Reshaping a minibinder against a DUF35 domain-containing protein

Our starting design was a helical minibinder of 93 residues, which sat with its first two helices against a stretch of loops on its target, a DUF35 domain-containing protein from Eubacteriales. Every structure and binding effect we will meet came from computation, and none from measurement.

The target, possibly a single domain of the full protein, had this sequence: MDKLYYCVDCRRVFREDICPYCGSTKIKELVVNAPVNILGTKLKGKIMKIGKDEVKVIHVNAETKEKYIKSYSIEKLKKVL

The binder began as: HRLMNAYKKYKKAIIKDLQKVKRSSKRIPKIWREIVRDLRKLKNAAKKGAREFIRPYLVLILNLVRLWRIASKNDKKSVRRIIVSINRIAAAA

Predicted complex (target, then binder):
Amino acid sequence: MDKLYYCVDCRRVFREDICPYCGSTKIKELVVNAPVNILGTKLKGKIMKIGKDEVKVIHVNAETKEKYIKSYSIEKLKKVL
Amino acid sequence: HRLMNAYKKYKKAIIKDLQKVKRSSKRIPKIWREIVRDLRKLKNAAKKGAREFIRPYLVLILNLVRLWRIASKNDKKSVRRIIVSINRIAAAA
């Protein structure tokens, strides 16, 4: 299974060895428990499982403190630095 | 494997030239992203062999020509060098 990476410069997530969004070669592996934002939302979470076509992210509801899991495509993720 | 070895030989030069291309118009970032993804597909095809290499090679060349057509005069030189490098990899088949 191919690893996921994030770009240090733009924080976008991808599987290529150069950032397809900004062209940076400053990339790091995105691993389980890494903090991420969900693009287009205010949600933050941590990587729970890295799948072939999707990534499972664990979130905490700020009001109830309950944990829940959602799946996202790679394009919706952004690394929290 | 001859294709994979050729890919490895030219990979760094291809990336360096691709990074020189300025993403100044709306179409360039999309085509640029497609080329980066095409390079990964070419790498994966090179592991499999010459027959699997043909289609990813043609797709990559098409997108490189598309980029060449819209790139600035100086950036056209960088794209041409990439095309030459891709053709040198293909010659290893």
């Amino acid at each position: 299974m191919d690893k996921l990476y994030y770009c240090v410069d733009c924080r976008r997530v991808f599987r290529e060895d150069i950032c397809p969004y900004c062209g940076s070669t400053k990339i790091k592996e995105l691993v389980v428990n890494a903090p991420v934002n969900i693009l287009g939302t205010k949600l933050k979470g941590k990587i729970m499982k890295i799948g072939k076509d999707e990534v499972k992210v664990i979130h905490v509801n700020a009001e109830t403190k309950e944990k829940y899991i959602k799946s996202y495509s790679i394009e919706k993720l952004k690394k929290v630095l | 494997h001859r294709l994979m070895n050729a890919y490895k030989k030219y990979k760094k030069a291809i990336i360096k030239d691709l990074q020189k291309v300025k993403r100044s118009s709306k179409r360039i970032p999309k085509i640029w992203r497609e080329i980066v993804r095409d390079l990964r597909k070419l790498k994966n095809a090179a592991k499999k062999g010459a027959r699997e290499f043909i289609r990813p090679y043609l797709v990559l060349i098409l997108n490189l020509v598309r980029l060449w057509r819209i790139a600035s005069k100086n950036d056209k030189k960088s794209v041409r060098r990439i095309i030459v490098s891709i053709n040198r990899i293909a010659a290893a088949a």

In the middle of the interface, the binder's second helix laid W32 and V36 against the target's nonpolar I18 and P20, while binder R33 covered target P20 and Y21. Around them ran a polar rim. Binder K11 formed a salt bridge with target D17, and binder R40 did so with target D2 and E16. Binder R37 hydrogen-bonded to target Y21, and binder Q19 and R23 to the target's backbone at G23 and C22, respectively. Each variant carried substitutions in the best binder so far, which we will call the template.

The first variant was R40Y, on the second helix, and computed binding stayed about level. The tyrosine gave up the salt bridges to target D2 and E16, but hydrogen-bonded to D2 and still lay against target R15 and E16. With small rearrangements elsewhere, the trade apparently came out even, and the starting design remained the template.

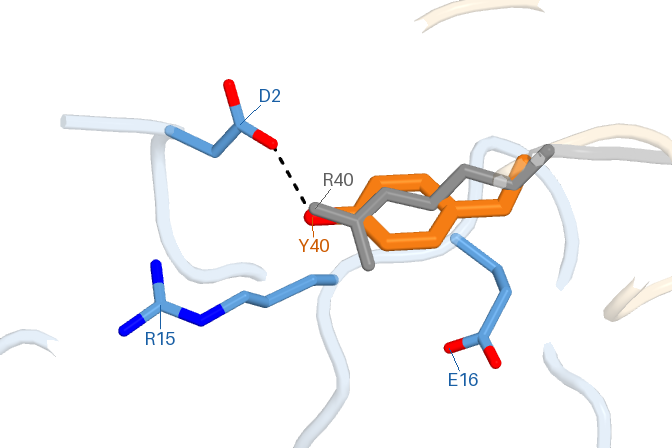
R40Y beside target D2, R15 and E16, with the old side chain in gray, the new one in orange and the target's residues in blue. The close-ups each come from a single predicted structure, whose polar contacts are dashed; the text counts only contacts that most of the models share.

Next came Q19F with R37K, and the pair was predicted to bind worse. The binder had no dependable placement, so there were no new contacts to read. A phenylalanine side chain on the first helix could not repeat the glutamine's hydrogen bond to target G23, and lysine may have replaced arginine poorly at target Y21. Either could have been responsible, and neither was kept.

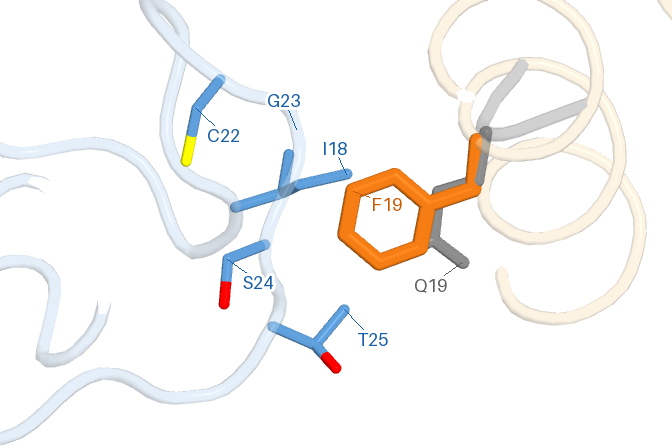
Q19F, with the variant laid onto the template's pose, near target I18, C22, G23, S24 and T25.

V36R together with R37K scored below the template, and its position on the target was uncertain. The valine had nestled among target E16, I18 and P20, a partly nonpolar spot that plausibly suited a long, charged side chain badly. With R37K also present, though, we cannot single out V36R.

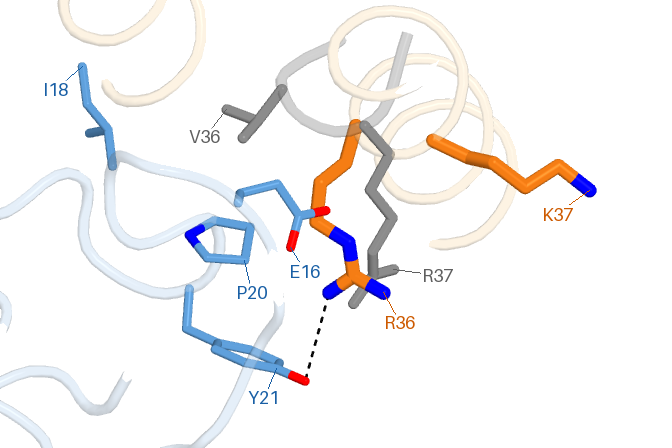
V36R and R37K with target E16, I18, P20 and Y21.

With W32F, on the second helix, computed binding went up. The smaller ring kept the tryptophan's contacts with target P20 and G23 but let go of I18. Meanwhile binder I15 reached target I18, binder K22 met target C22, and binder K43 paired with target D17, although binder Q19 and R23 each lost a contact. Perhaps a slimmer aromatic group let the helices settle more comfortably. W32F was carried forward.

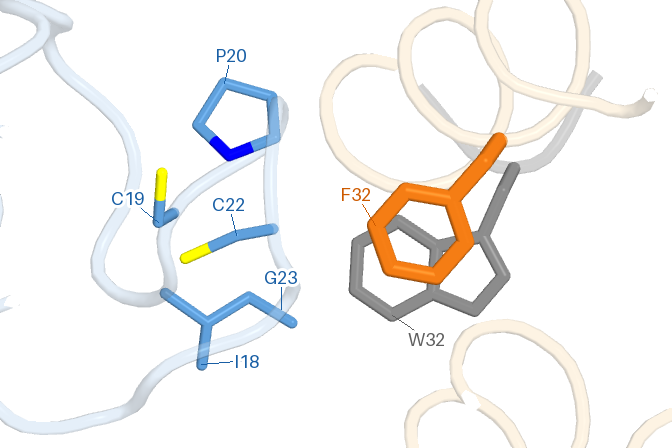
W32F among target I18, C19, P20, C22 and G23.

Farther along that helix, K47R left the modelled interface essentially unchanged. Neither lysine nor arginine held a lasting contact with the target in this setting, and the charge was the same, which probably explains the indifference. The lysine stayed.

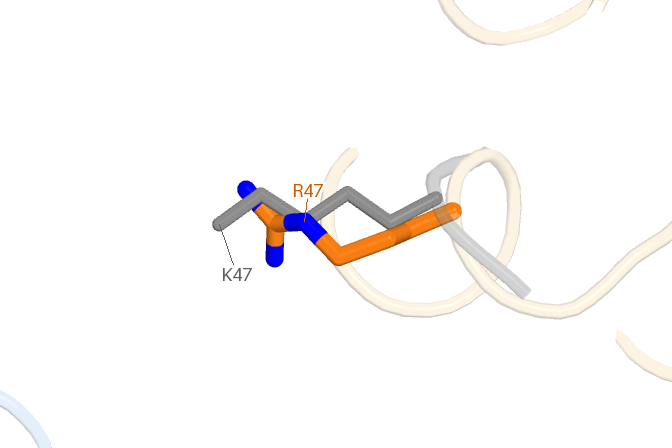
K47R, with no target residue near enough to be drawn.

The combination of Q19I and R33L outperformed the template in silico. The binder shifted its pose, and position 19 exchanged its hydrogen bond to the backbone of target G23 for packing against target T25. Binder L33 covered target P20 and Y21 as the arginine had, offering those rings a wholly nonpolar partner. In the new pose binder L18 and F32 met target I18, F32 left target P20, and binder I15 moved from target I18 to D17. Better nonpolar packing is a reasonable reading, though the credit cannot be divided. Both substitutions joined the template.

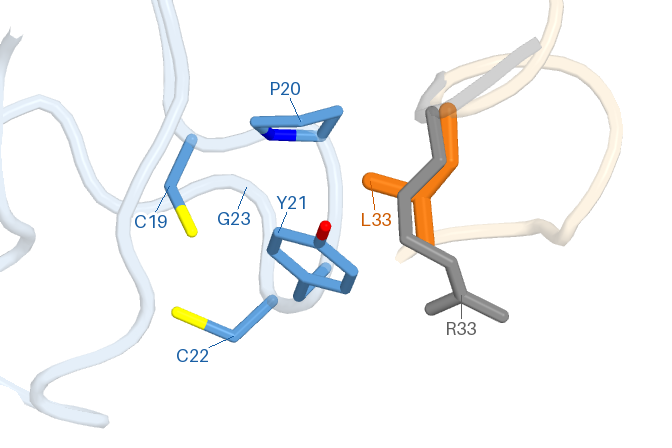
R33L, with the old binder laid onto the new pose, beside target C19, P20, Y21, C22 and G23.

When I19R and F32R were made together, the modelled interface deteriorated sharply. Binder I19 had rested on target T25 and binder F32 on target I18, and with arginines there no reliable arrangement emerged. Presumably these packing sites could not accommodate so much charge, though one substitution may have done most of the harm.

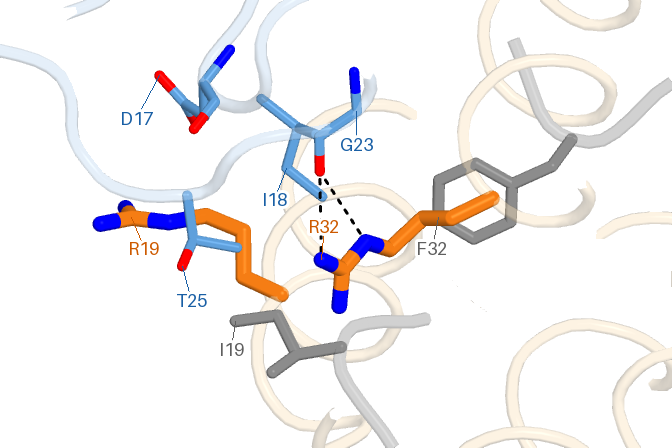
I19R and F32R near target D17, I18, G23 and T25.

L33T with V36L was predicted to bind far worse, and the binder could not be placed with any certainty. Threonine offered less nonpolar surface for target P20 and Y21, while leucine may have crowded the valine's niche among target E16, I18 and P20. The two effects could not be separated.

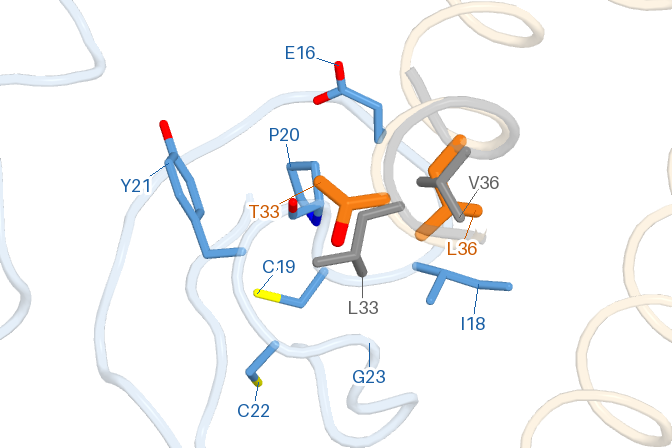
V36L and L33T, laid onto the template's pose, with target E16 and the stretch from I18 to G23.

R40V sent computed binding steeply down. In the template, the arginine stretched along target D2, R15 and E16 and formed a salt bridge with D2, at the price of lying near the positive charge of R15. Valine removed that repulsion, yet left no well-defined complex. It was probably too short to span these residues, and it had no polar group for the aspartate.

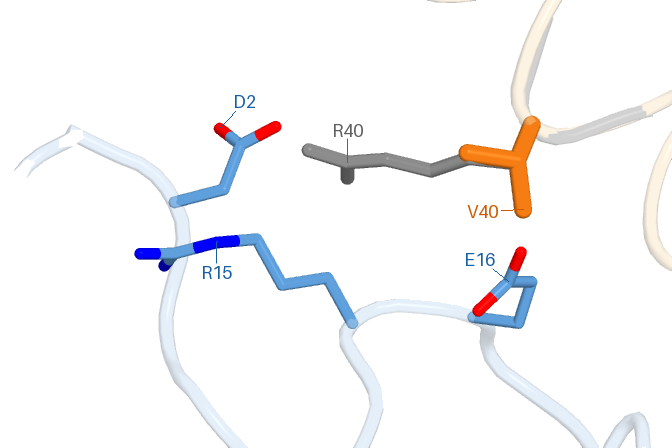
R40V, laid onto the template's pose, facing target D2, R15 and E16.

Back on the first helix, I19N underperformed in silico. The asparagine still touched target T25, so the local contact did not explain the result. Elsewhere the first helix gained contacts with target D17 and I18, but binder F32 lost target I18 and binder K43 lost a salt bridge it had by then formed with target D2. The polar side chain may have altered how the second helix sat. The isoleucine was retained.

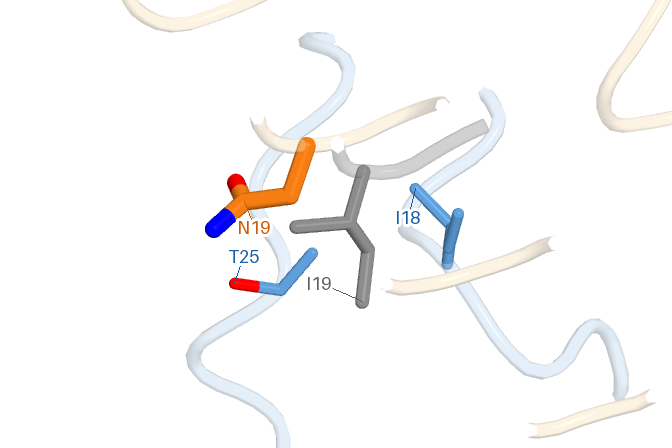
I19N next to target I18 and T25.

The R40K variant scored far below the template, with no trustworthy docking arrangement. Lysine preserved the positive charge, so charge alone was evidently insufficient here. Arginine's broad, flat end group may have mattered for lying along target R15 and E16 while bonding to target D2.

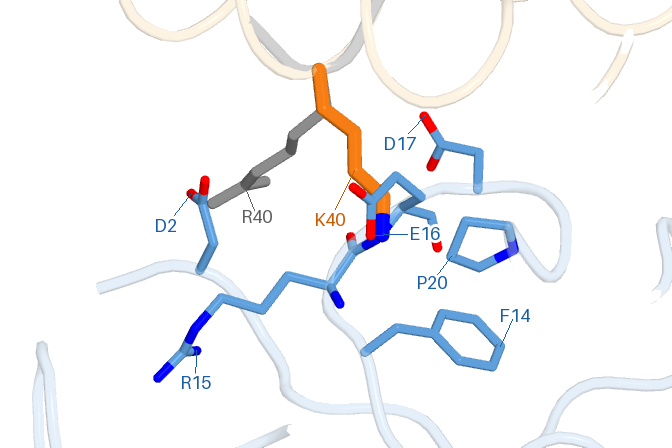
R40K, laid onto the template's pose, with target D2, F14, R15, E16, D17 and P20.

L33Q, made alone, was predicted to bind much worse. The leucine had covered target P20 and Y21, and with glutamine the binder's position became unclear. Those rings likely favored a hydrocarbon surface over an amide. The original arginine was polar too, but its longer stem may have supplied some of that surface.

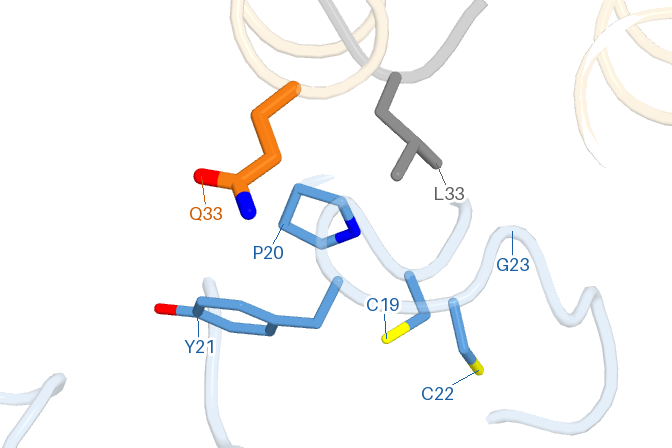
L33Q beside target C19, P20, Y21, C22 and G23.

Pairing F32V with L33Q also brought a large fall in computed binding, again without a settled complex. Valine may have fallen short of target I18, which the phenylalanine had reached. Since L33Q was so damaging alone, however, this variant told us little about position 32.

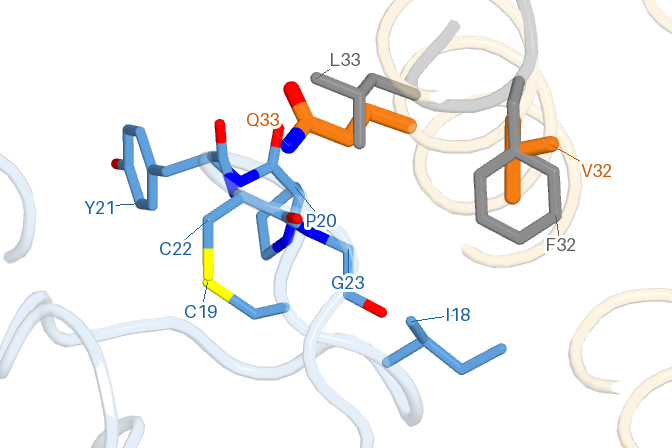
L33Q and F32V, laid onto the template's pose, along the target loop from I18 to G23.

Then came R40Y with R80L, and the modelled interface improved. The tyrosine kept the packing along target D2, R15 and E16, replaced the salt bridge to D2 with a hydrogen bond, and put no positive charge beside R15. Binder position 80, on the fourth helix, had no persistent target contact before or after. Relief of repulsion is a tempting explanation, but R40Y alone had made little difference in the starting design, so the gain could have reflected the changed surroundings, an indirect effect of R80L, or both. The two substitutions entered the template.

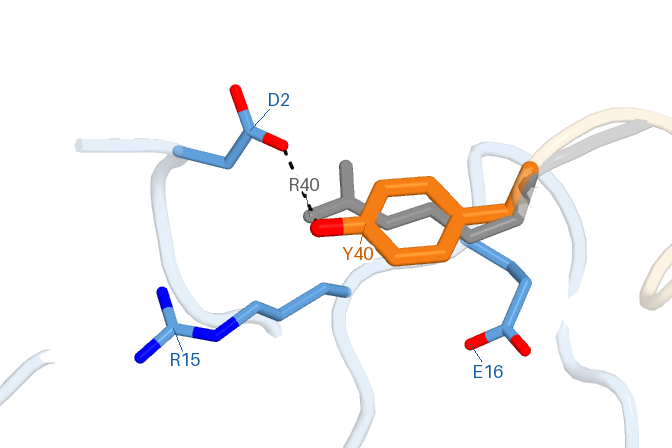
R40Y alongside target D2, R15 and E16.

In the loop after the binder's first helix, K22Y underperformed badly in silico. The lysine had only grazed target G23, S24 and T25, and the tyrosine variant had no credible placement. A bulky ring may have crowded the target or disturbed the binder's loop, but such faint contacts did not account for so large a loss.

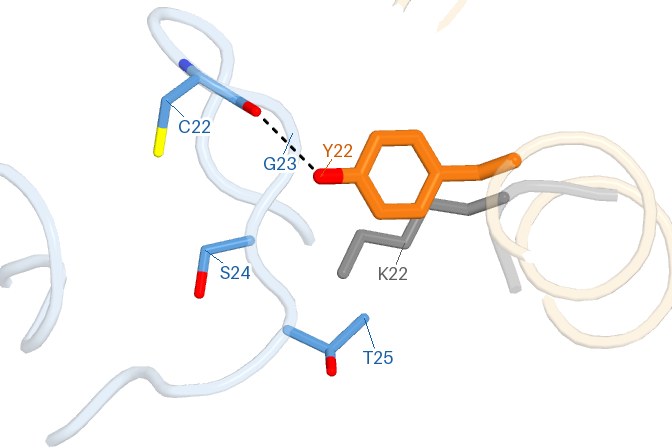
K22Y near target C22, G23, S24 and T25.

Computed binding dropped a long way with V36W, and the binder no longer had a definite seat. The valine had fitted among target E16, I18 and P20. Tryptophan is also hydrophobic but much larger, so lack of room is the likely reason, in keeping with the earlier pairs that put arginine or leucine here.

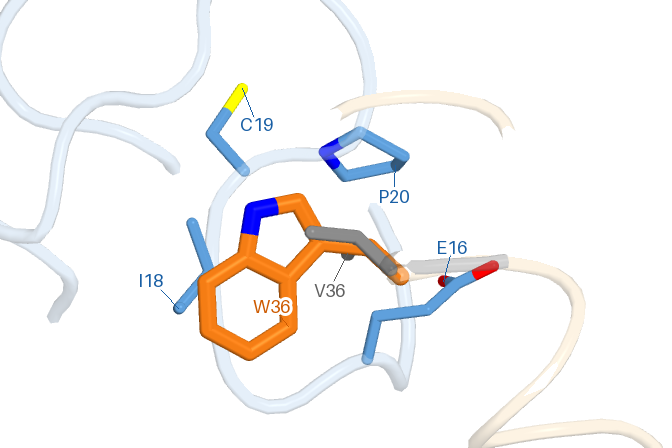
V36W, laid onto the template's pose, among target E16, I18, C19 and P20.

P29H, early in the second helix, was predicted to bind better. The proline had made no stable target contact, and the histidine merely brushed target C22. More happened elsewhere: binder K11 pressed against target D17, and binder I15 and I19 both reached target I18, while binder I28 left target G23. Proline constrains a helix and lacks a backbone hydrogen-bond donor, so the benefit may have come indirectly from its removal. The template took on P29H.

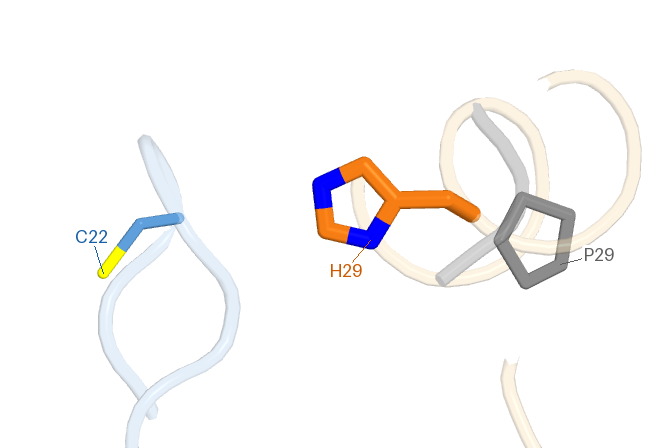
P29H close to target C22.

With R37L, the design scored far below the template and its orientation was unresolved. By this stage the arginine lay against target P20 and hydrogen-bonded to its backbone. Leucine could offer packing but no such bond, which suggests that the arginine's reach and polar tip helped hold the helix in place.

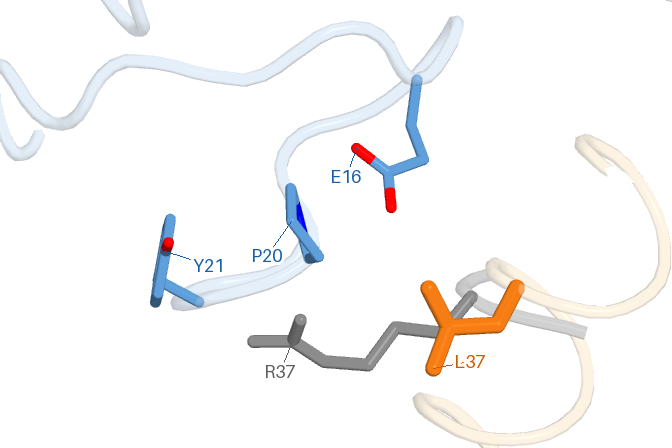
R37L with target E16, P20 and Y21.

R23V, in the binder's loop, lowered computed binding. The arginine had rested on target G23 and hydrogen-bonded to its backbone, whereas the valine kept no regular contact. Binder H29 gained a hydrogen bond to the backbone of target C22, but that apparently did not compensate, and binder K11 also lost its packing against target D17. The arginine stayed.

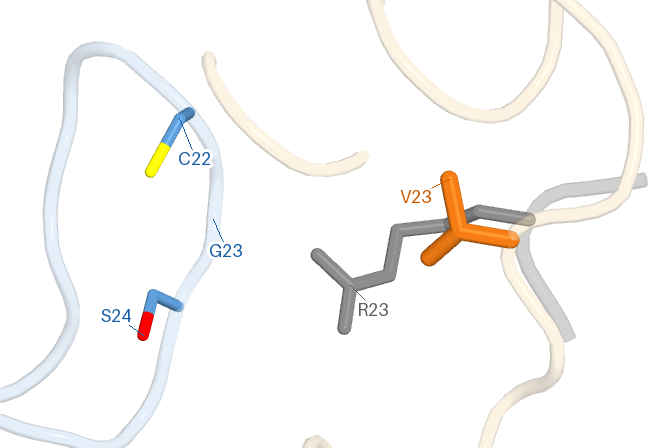
R23V near target C22, G23 and S24.

The best design overall therefore carried Q19I, P29H, W32F, R33L, R40Y and R80L. It was predicted to bind far better than the starting design, and its interface was modelled with confidence.

Its sequence was: HRLMNAYKKYKKAIIKDLIKVKRSSKRIHKIFLEIVRDLYKLKNAAKKGAREFIRPYLVLILNLVRLWRIASKNDKKSVLRIIVSINRIAAAA

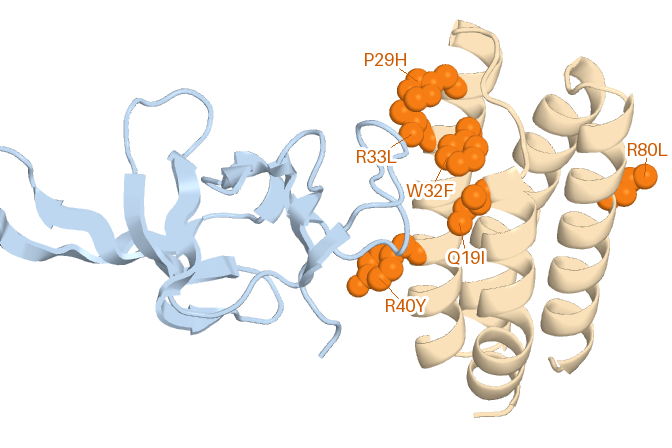
The whole final complex, with the target in pale blue, the binder in pale orange and the side chains that differ from the start as orange spheres.

So what did this target want from a binder? The predictions favored a closely fitted nonpolar center, with binder I15, I19, F32 and V36 gathered around target I18, and binder L33 over target P20, Y21 and C22. Size mattered as well as chemistry: phenylalanine was preferred to tryptophan at binder position 32, and compact valine at 36. At the rim they favored binder R23 and R37 for hydrogen bonds to the target's backbone, and at binder position 40 a long side chain with a flat, hydrogen-bonding end, tyrosine or arginine. Salt bridges from binder K11 to target D17, and from binder K43 and K47 to target D2, completed the final model, though their individual worth was not established. The predictions argued against amides in place of the binder's I19 or L33, bulk at 36, tyrosine at 22, valine or lysine at 40, and shorter nonpolar replacements for the arginines at 23 and 37.